The target is a DUF4412 domain-containing protein from Tannerella, or possibly one domain of it. Its site is made mostly of β-strands, with a few loops at the edges, and the binder is a 122-residue nanobody. Every structure and every gain or loss of binding described here is a computed prediction, not an experimental observation.

Target sequence: MKMRLFITGLLLLSGIRLSAQEMTKYGIKSAVIKKEVTTMGQKMQNTLYFDDYGKKEAAELHIKVTNMDKLMRTIVEGKTNVAIDLEEKKAYRMPASDEPKNYRNLTQEDRTKYNIREGGEEEIAGKLCKKYTLDIPQGDTKFQATVWIWEGIMLKFESVNEGQVVVTDEAKEIRENETIPADKFTIPEGFTVHEQK

Starting nanobody: QVQLQESGGGLVQAGGSLRLSCAASGTIFSDSVFGWYRQAPGKERELVASITSKDSTNYADSVKGRFTISRDNAKNTVYLQMNSLKPEDTAVYYCAVADPFEILPNFYRLYWGQGTQVTVSS

The two are predicted to dock like this:
Amino acid sequence: MKMRLFITGLLLLSGIRLSAQEMTKYGIKSAVIKKEVTTMGQKMQNTLYFDDYGKKEAAELHIKVTNMDKLMRTIVEGKTNVAIDLEEKKAYRMPASDEPKNYRNLTQEDRTKYNIREGGEEEIAGKLCKKYTLDIPQGDTKFQATVWIWEGIMLKFESVNEGQVVVTDEAKEIRENETIPADKFTIPEGFTVHEQK
Amino acid sequence: QVQLQESGGGLVQAGGSLRLSCAASGTIFSDSVFGWYRQAPGKERELVASITSKDSTNYADSVKGRFTISRDNAKNTVYLQMNSLKPEDTAVYYCAVADPFEILPNFYRLYWGQGTQVTVSS
């Protein structure tokens, strides 16, 4: 019984993804999504890349300056993120953020932990999104986030602190089912890799 | 884990100047965006100024021409030079930093300092 339950428990984690309502992270296979980030009045381009229904994910932040783009990449690697400074040729393995992992399969634990509140629907970049308001932990405090979700994909995000929107990230262009170069999901050759504490 | 420590606040007469400093420690990347916010009693916290790693600056309309933000990347320190101070500038001033590596899965976090009081008397 316990050995069957343990095997069933492992298959249940995979089987939650496999059973009739198999809930991959994203409802489409692949995409390139160009977003505009505004933080502290500064605008930057954030490009999300994913493949295999979200099993492979990366984002690239472009900080445009007069003569040069500055490019930062983040890759999801299991329970960690890998932050890549492309200019300094350094990579940093970090714990993944404390947030819901799959908006297509929000558990009661997720809803309780993040105080998830549903907030209607809104169209973002031509896609009908479901809105959620969440309380996201940050150390001994928390901040409020509003997220706009389409097929499990966050097309818009706003963070609020002290009644002020401090960060906004919004999709401007979505290219579905794009072939994604595999090297978007790996640390470039020759980079120094650090473990973050 | 980023820690921010503000200094340089205090009491000053209208028309005077103050220079705030914010020293950052922990994992700070050269691409971080730094900013100063302020909050007066009973009001919402508002952005005062921000600066990118390549010295692109942004200012609230109420402080343009009077305040200057700058950074020293070697010291991980950001400054706010406040000139021609007015009683309306009275607030707690907070340093903030946005961590560019928090962009996946699209939750951006600001790290905040403890704040430093600026009081401008008539």

Residues are numbered sequentially along each chain, without an antibody numbering scheme. At the outset, the binder's CDR3 lies across nonpolar strand residues, including the target's Met72, Ile136 and Phe157. CDR2 and the nearby framework meet the target's Met40 and Gln42, while CDR1 reaches its Lys70 and Tyr92. All changes are made in the binder, and the starting design is the first running best.

The first mutant combines Asn58Ala and Tyr111Lys, and predicted affinity is maintained. In CDR2, alanine rests against target Gly41 as asparagine did. In CDR3, lysine only grazes target Gln138, like the tyrosine before it. Neither original side chain appears essential. The changes are not kept.

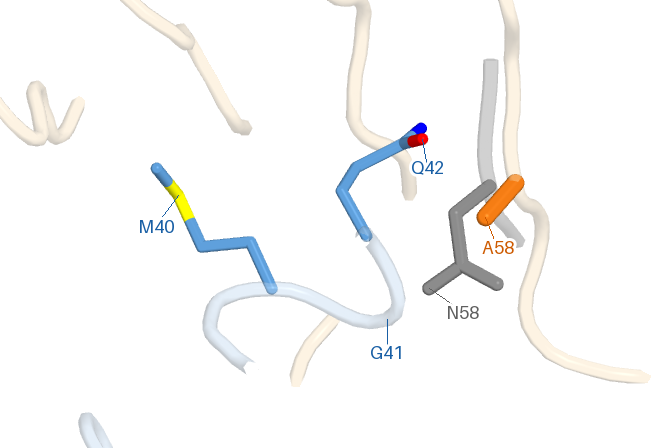
Asn58Ala beside target Met40, Gly41 and Gln42, with the old side chain in gray, the new one in orange and target residues in blue. The close-ups each come from a single predicted structure, whose polar contacts are dashed; only those that persist from model to model count as bonds in the text.

Think of Thr57Asn, Ala96Trp, Ala98Tyr and Phe107Tyr as a large downgrade to predicted binding. Position 57 in CDR2 stays peripheral, but the two CDR3 alanines become bulky rings that press against target Met40. Tyr107 gains a hydrogen bond to target Glu99 and loses phenylalanine's contact with target Val147. Crowding around Met40, or a hydroxyl in a mostly nonpolar patch, could outweigh the added contacts. The mutant is set aside.

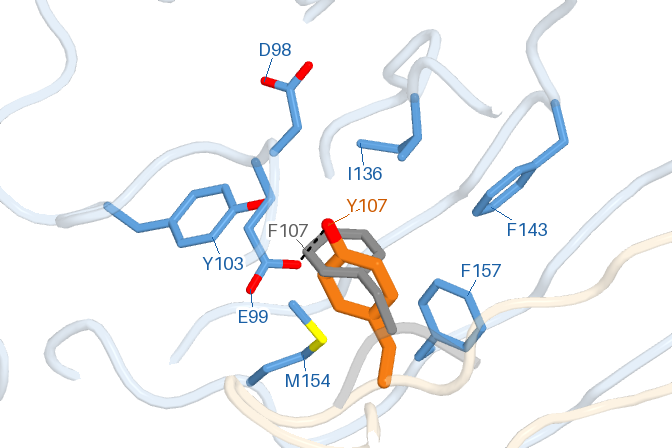
Phe107Tyr among target Glu99, Ile136, Met154 and Phe157.

With Ile51Leu and Asn106Leu, the binder likely ranks alongside the running best. Position 51 in CDR2 remains marginal. In CDR3, Leu106 settles against target Glu99, Met154 and Phe157, closer company than asparagine kept, while binder Tyr108 loses Phe157. One contact may simply replace another, and neither change is retained.

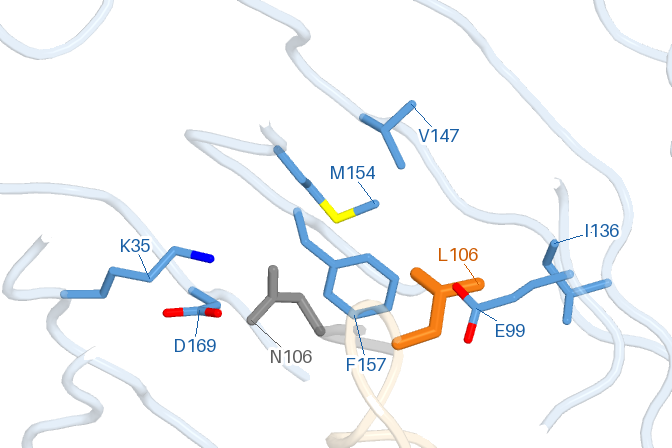
Asn106Leu near target Glu99, Met154 and Phe157.

For Gly35Pro with Phe101Tyr, the affinity forecast is a steep decline. Pro35, at the end of CDR1, meets target Met40. In CDR3, Tyr101 keeps target Met72, Ala83 and Asp85 but exchanges Ile84 for Tyr92 and Met94. The binder shifts on the target, and its Ser50 loses a hydrogen bond to the Met40 backbone. Proline may distort the strand it sits in, though the tyrosine could also contribute. Both are dropped.

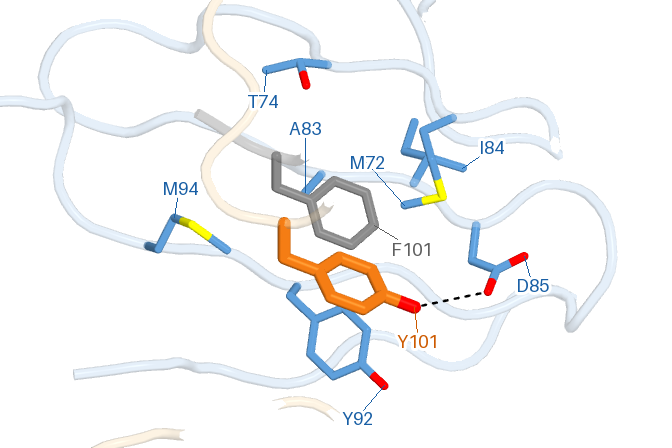
Phe101Tyr with target Met72, Ala83, Asp85, Tyr92 and Met94.

Following Thr27Ser and Gly35Gln, both in CDR1, predicted affinity falls sharply. Serine gives up threonine's hydrogen bond to target Gln196. The binder again moves: Gln35 ends up loosely near target Val65, and binder Val33 leaves target Met40. A plausible reading is that position 35 lacks room for a side chain in the original arrangement. The starting design remains the running best.

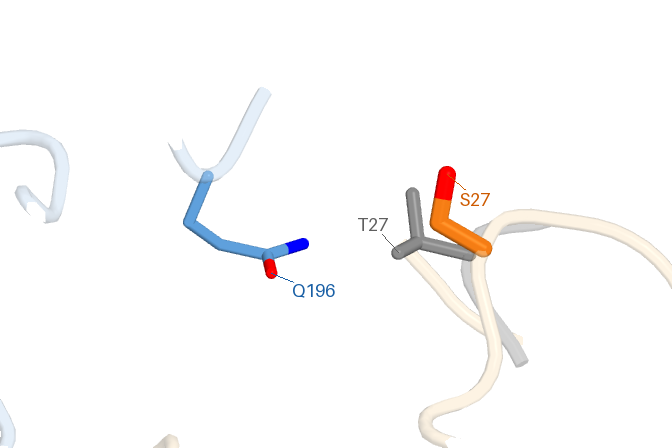
Thr27Ser near target Gln196, with the old binder laid onto the new pose.

Think of Ser30Pro with Asn58Leu as neutral for modelled binding. Proline in CDR1 forfeits serine's hydrogen bonds to target Lys70 and Glu88, while Leu58 keeps the contact with target Gly41. The bond from binder Thr27 to target Gln196 also goes, so these probably exposed polar contacts seem to be worth little. Neither change is adopted.

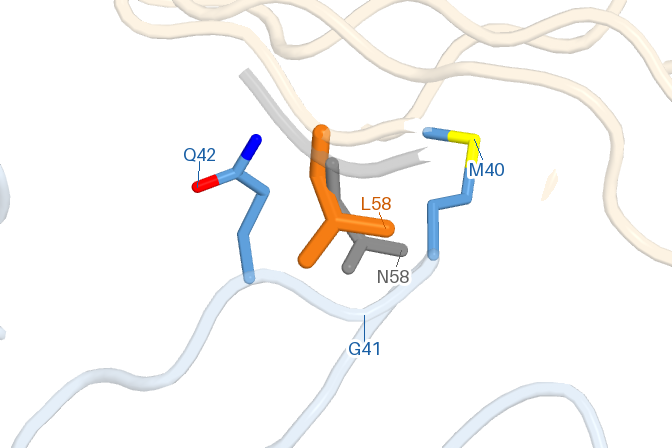
Asn58Leu beside target Met40, Gly41 and Gln42.

With Phe29Tyr, Asn58Asp, Pro105Asp and Arg109Pro, the binder is expected to stay level with the running best. Tyr29 in CDR1 holds target Tyr92 but not Met94, and Asp58 still meets target Gly41. In CDR3, Asp105 loosens the contact with target Glu99, while Pro109 lies against target Gln138 and Phe143 just as arginine did. That suggests the arginine's charge is dispensable. The set is not carried forward.

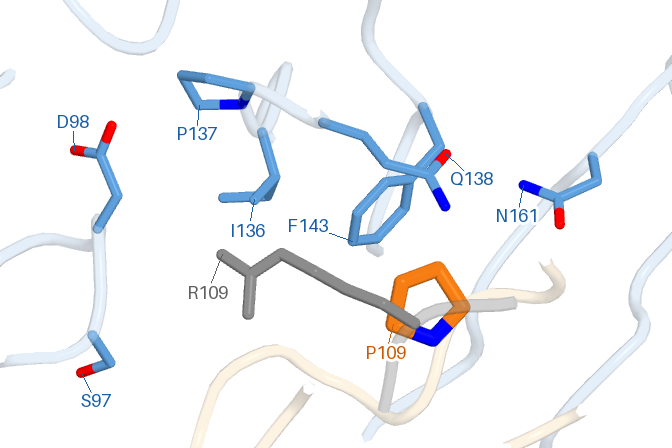
Arg109Pro next to target Ile136, Gln138 and Phe143.

For Val33Lys, Gly35Phe, Ala98Met and Phe107Tyr, the prediction is a large decline from the running best. The complex cannot be placed with confidence, so there are no new contacts to interpret. Binder positions 33, 35 and 98 all lay near target Met40, and adding bulk or charge at all three could obstruct it. Phe107Tyr again appears in a poor mutant without being tested alone. All four are discarded.

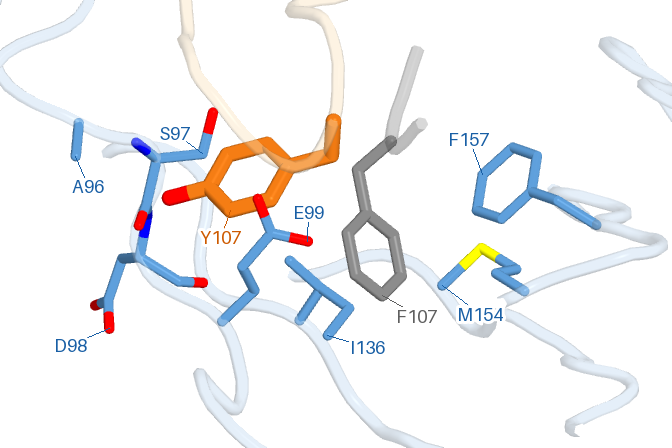
Phe107Tyr near target Glu99, Ile136, Met154 and Phe157, with the variant laid onto the earlier design's pose.

Computed affinity after Asp31Met, Gly35Glu, Ser50Ala and Val97Ile decreases greatly. In CDR1, Met31 trades aspartate's salt bridge with target Lys70 for a broader contact spanning target Met72, Ala83 and Tyr92. Ala50 in CDR2 cannot make serine's hydrogen bonds to target Gln42 and the Met40 backbone. Glu35 bonds to Gln42 instead, Ile97 in CDR3 makes no lasting contact, and the pose shifts. The mutant is rejected. Proline, glutamine, phenylalanine and glutamate at binder position 35 all accompany large predicted losses, which points to a need for glycine, although other changes are present each time.

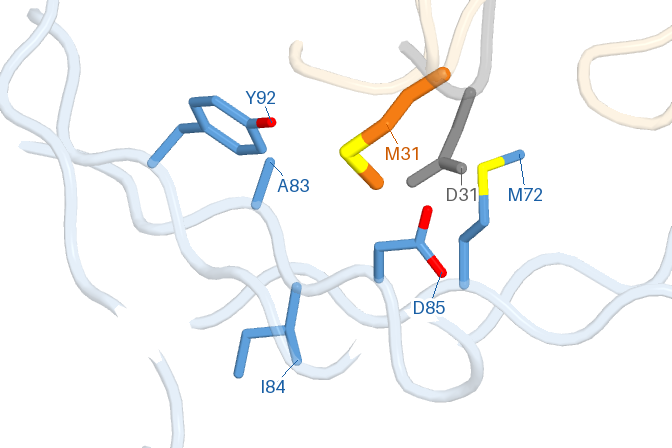
Asp31Met with target Met72, Ala83, Asp85 and Tyr92, the old binder laid onto the new pose.

Think of Ser50Thr, Ser56Trp, Ala96Pro and Phe101Ile as a predicted downgrade. Both CDR2 changes remove hydrogen bonds to target Gln42, and Thr50 also loses the bond to the target's Met40 backbone. Trp56 turns to target Val65 and Thr66, and Pro96 meets Met40. Ile101 touches target Met94 but abandons the Met72 and Ala83 patch that phenylalanine covered. Either the lost bonds or the lost ring could account for the result, and nothing is kept.

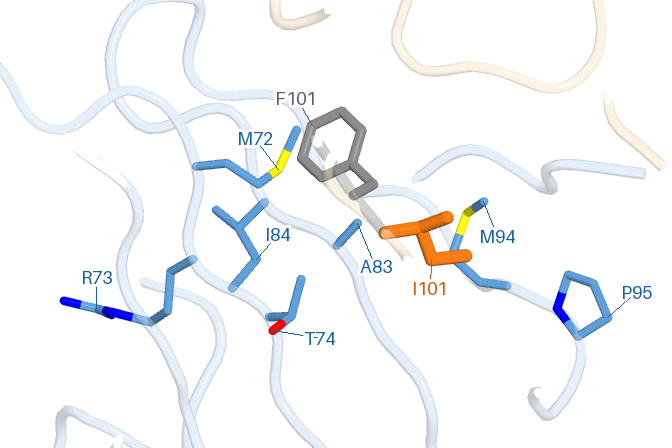
Phe101Ile with target Met72, Ala83, Ile84 and Met94.

With Ile51Gln, Leu104Asn, Leu110Arg and Tyr111Ser, the binder likely ranks below the running best. Positions 51 and 111 had little contact to lose. In CDR3, Asn104 only brushes target Ala59 and Thr74, where leucine sat snugly. Arg110 preserves a backbone hydrogen bond to target Gln138 and a contact with Val166, but loses Met40. Polar groups may be poor substitutes on these largely nonpolar surfaces. The running best stands.

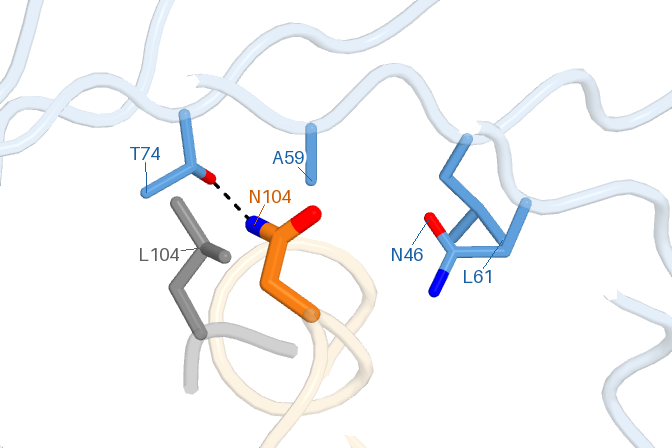
Leu104Asn near target Asn46, Ala59, Leu61 and Thr74, with the old binder laid onto the new pose.

For Ser30Leu, Thr57Ser, Arg109Tyr and Tyr111Gln, the forecast shows no real departure from the running best. Position 30 again sheds its hydrogen bonds without evident cost, and positions 57 and 111 stay on the fringe. Tyr109 contacts target Gln138 and Phe143 as arginine and proline do, so quite different shapes seem able to provide that contact. These changes are left behind.

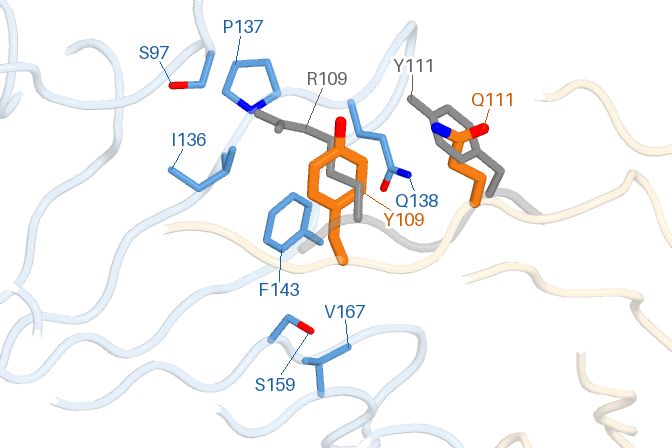
Arg109Tyr and Tyr111Gln around target Ile136, Gln138 and Phe143.

Following Pro100Leu and Arg109Asn, both in CDR3, predicted affinity increases. Proline scarcely reached target Leu61, whereas leucine nestles among target Met44, Leu61, Ile63 and Met72, a good match for an aliphatic side chain. Asn109 keeps target Phe143 and adds hydrogen bonds to target Gln138, Ser159 and Asn161, its short amide apparently suiting these polar neighbours. Either change or both could supply the gain. Both are carried forward in the new running best.

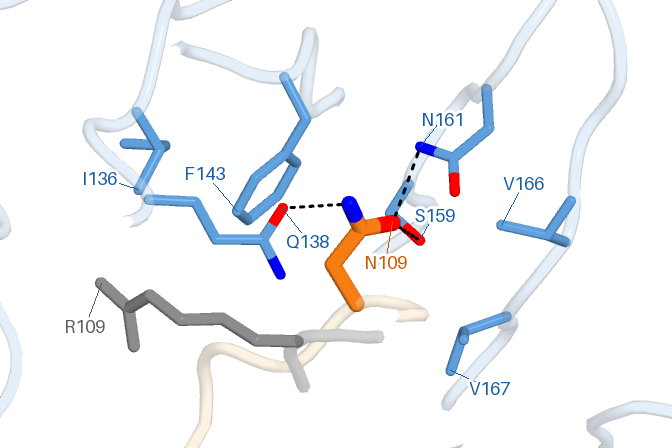
Arg109Asn among target Gln138, Phe143, Ser159 and Asn161.

Think of Val97Ile with Asn109Leu as a downgrade to expected binding. Ile97 remains at a distance from target Met40, much like valine. Leu109 keeps target Phe143 but cannot form asparagine's hydrogen bonds. This supports a role for the amide, though an effect of Ile97 within the binder cannot be excluded. Val97 and Asn109 stay.

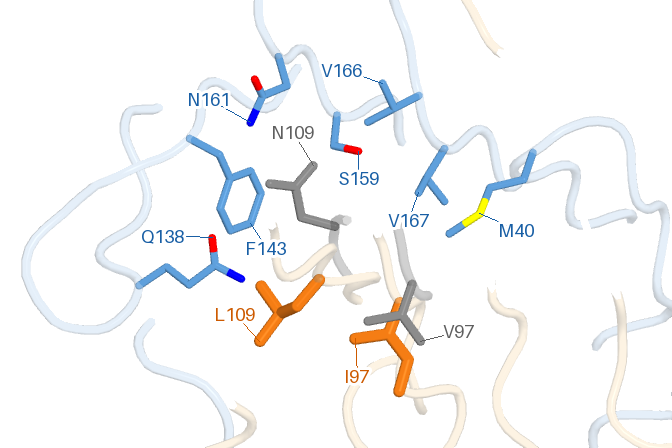
Asn109Leu and Val97Ile with target Met40, Gln138, Phe143, Ser159 and Asn161.

With Thr52Asn, Leu104Ala, Phe107Ile and Tyr108Ser, the binder likely ranks above the running best. Asn52 in CDR2 adds a hydrogen bond to target Gln42. The three CDR3 side chains shrink, and each position gains a backbone hydrogen bond: Ala104 to target Thr74, Ile107 to target Glu99 and Ser108 to target Ser159. Ile107 still covers target Ile136, Val147, Met154 and Phe157.

The price includes Leu104's side-chain contacts, Tyr108's bond to target Asp169 and Asn109's bond to target Ser159. Smaller residues may let the loop sit closer, which would explain why losing leucine at 104 is affordable here but perhaps not with asparagine, which made no such backbone bond. No single change can take the credit, and all four enter the running best.

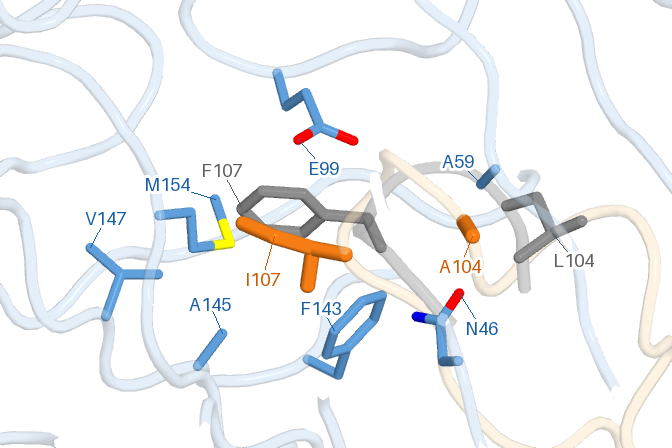
Phe107Ile and Leu104Ala with target Ala59, Glu99, Phe143, Val147 and Met154.

For Asn58Ile with Asp99Glu, the predicted affinity is essentially unchanged. Ile58 makes firmer contact with target Gly41 and Gln42, while CDR3 position 99 has no stable target partner with either acid. Like the earlier changes at 58, this one shows no sign of helping. Neither is taken up.

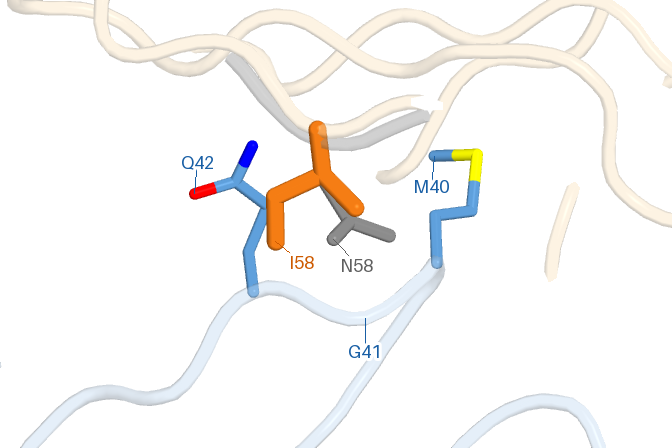
Asn58Ile beside target Met40, Gly41 and Gln42.

After Gly26Asp, Asp31Thr, Ser53His and Tyr111Trp, modelled affinity is maintained. Asp26 in CDR1 makes no lasting contact. Thr31 keeps target Met72 and loses the salt bridge with target Lys70, but also removes a negative charge close to target Asp85, so the effects may cancel. His53 in CDR2 gains target Ile63, and Trp111 extends from target Gln138 to Gly139, without net benefit. The changes are not kept.

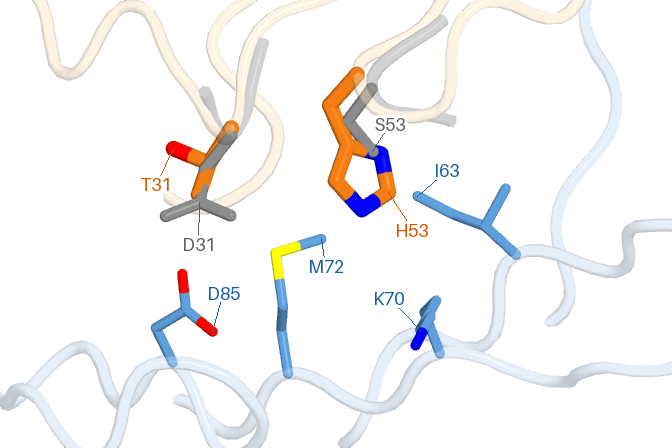
Asp31Thr and Ser53His near target Ile63, Lys70, Met72 and Asp85.

The best design overall carries Thr52Asn, Pro100Leu, Leu104Ala, Phe107Ile, Tyr108Ser and Arg109Asn. It is predicted to bind far better than the starting nanobody, with a confidently modelled interface.

Final nanobody: QVQLQESGGGLVQAGGSLRLSCAASGTIFSDSVFGWYRQAPGKERELVASINSKDSTNYADSVKGRFTISRDNAKNTVYLQMNSLKPEDTAVYYCAVADLFEIAPNISNLYWGQGTQVTVSS

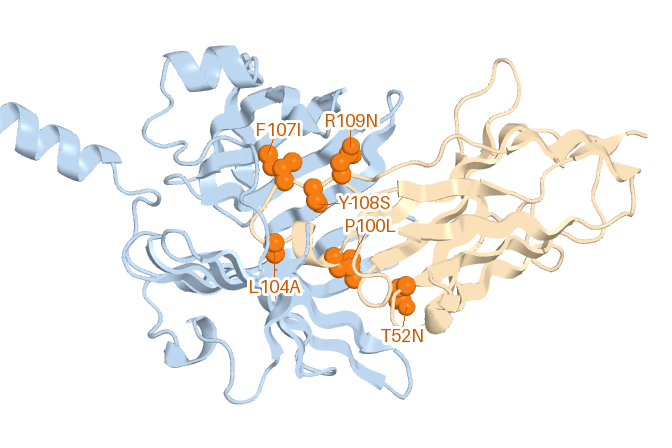
The whole final complex, with the target in pale blue, the binder in pale orange and side chains that differ from the start as orange spheres.

For this target, the predictions favor a CDR3 that covers the nonpolar patches while bringing its backbone within hydrogen-bonding reach. That means leucine at binder position 100 against target Met44, Leu61, Ile63 and Met72, phenylalanine at 101 over target Met72 and Ala83, isoleucine at 107 against target Ile136, Val147 and Phe157, and leucine at 110 beside target Met40 and Val166. Small residues at binder 104 and 108 go with the backbone bonds. Short polar side chains suit the rest: binder Asn109 for target Gln138 and Asn161, and binder Ser50, Asn52 and Ser56 for target Gln42.

The predictions argue against crowding target Met40, so keep glycine at binder position 35 and small residues at 96 and 98. They also counsel caution with tyrosine at binder 101 or 107 and charge at 110. Binder positions 30, 58 and 111 tolerate variety but offer little evident gain. Because every mutant combines changes, these preferences are inferences, best supported where a pattern recurs.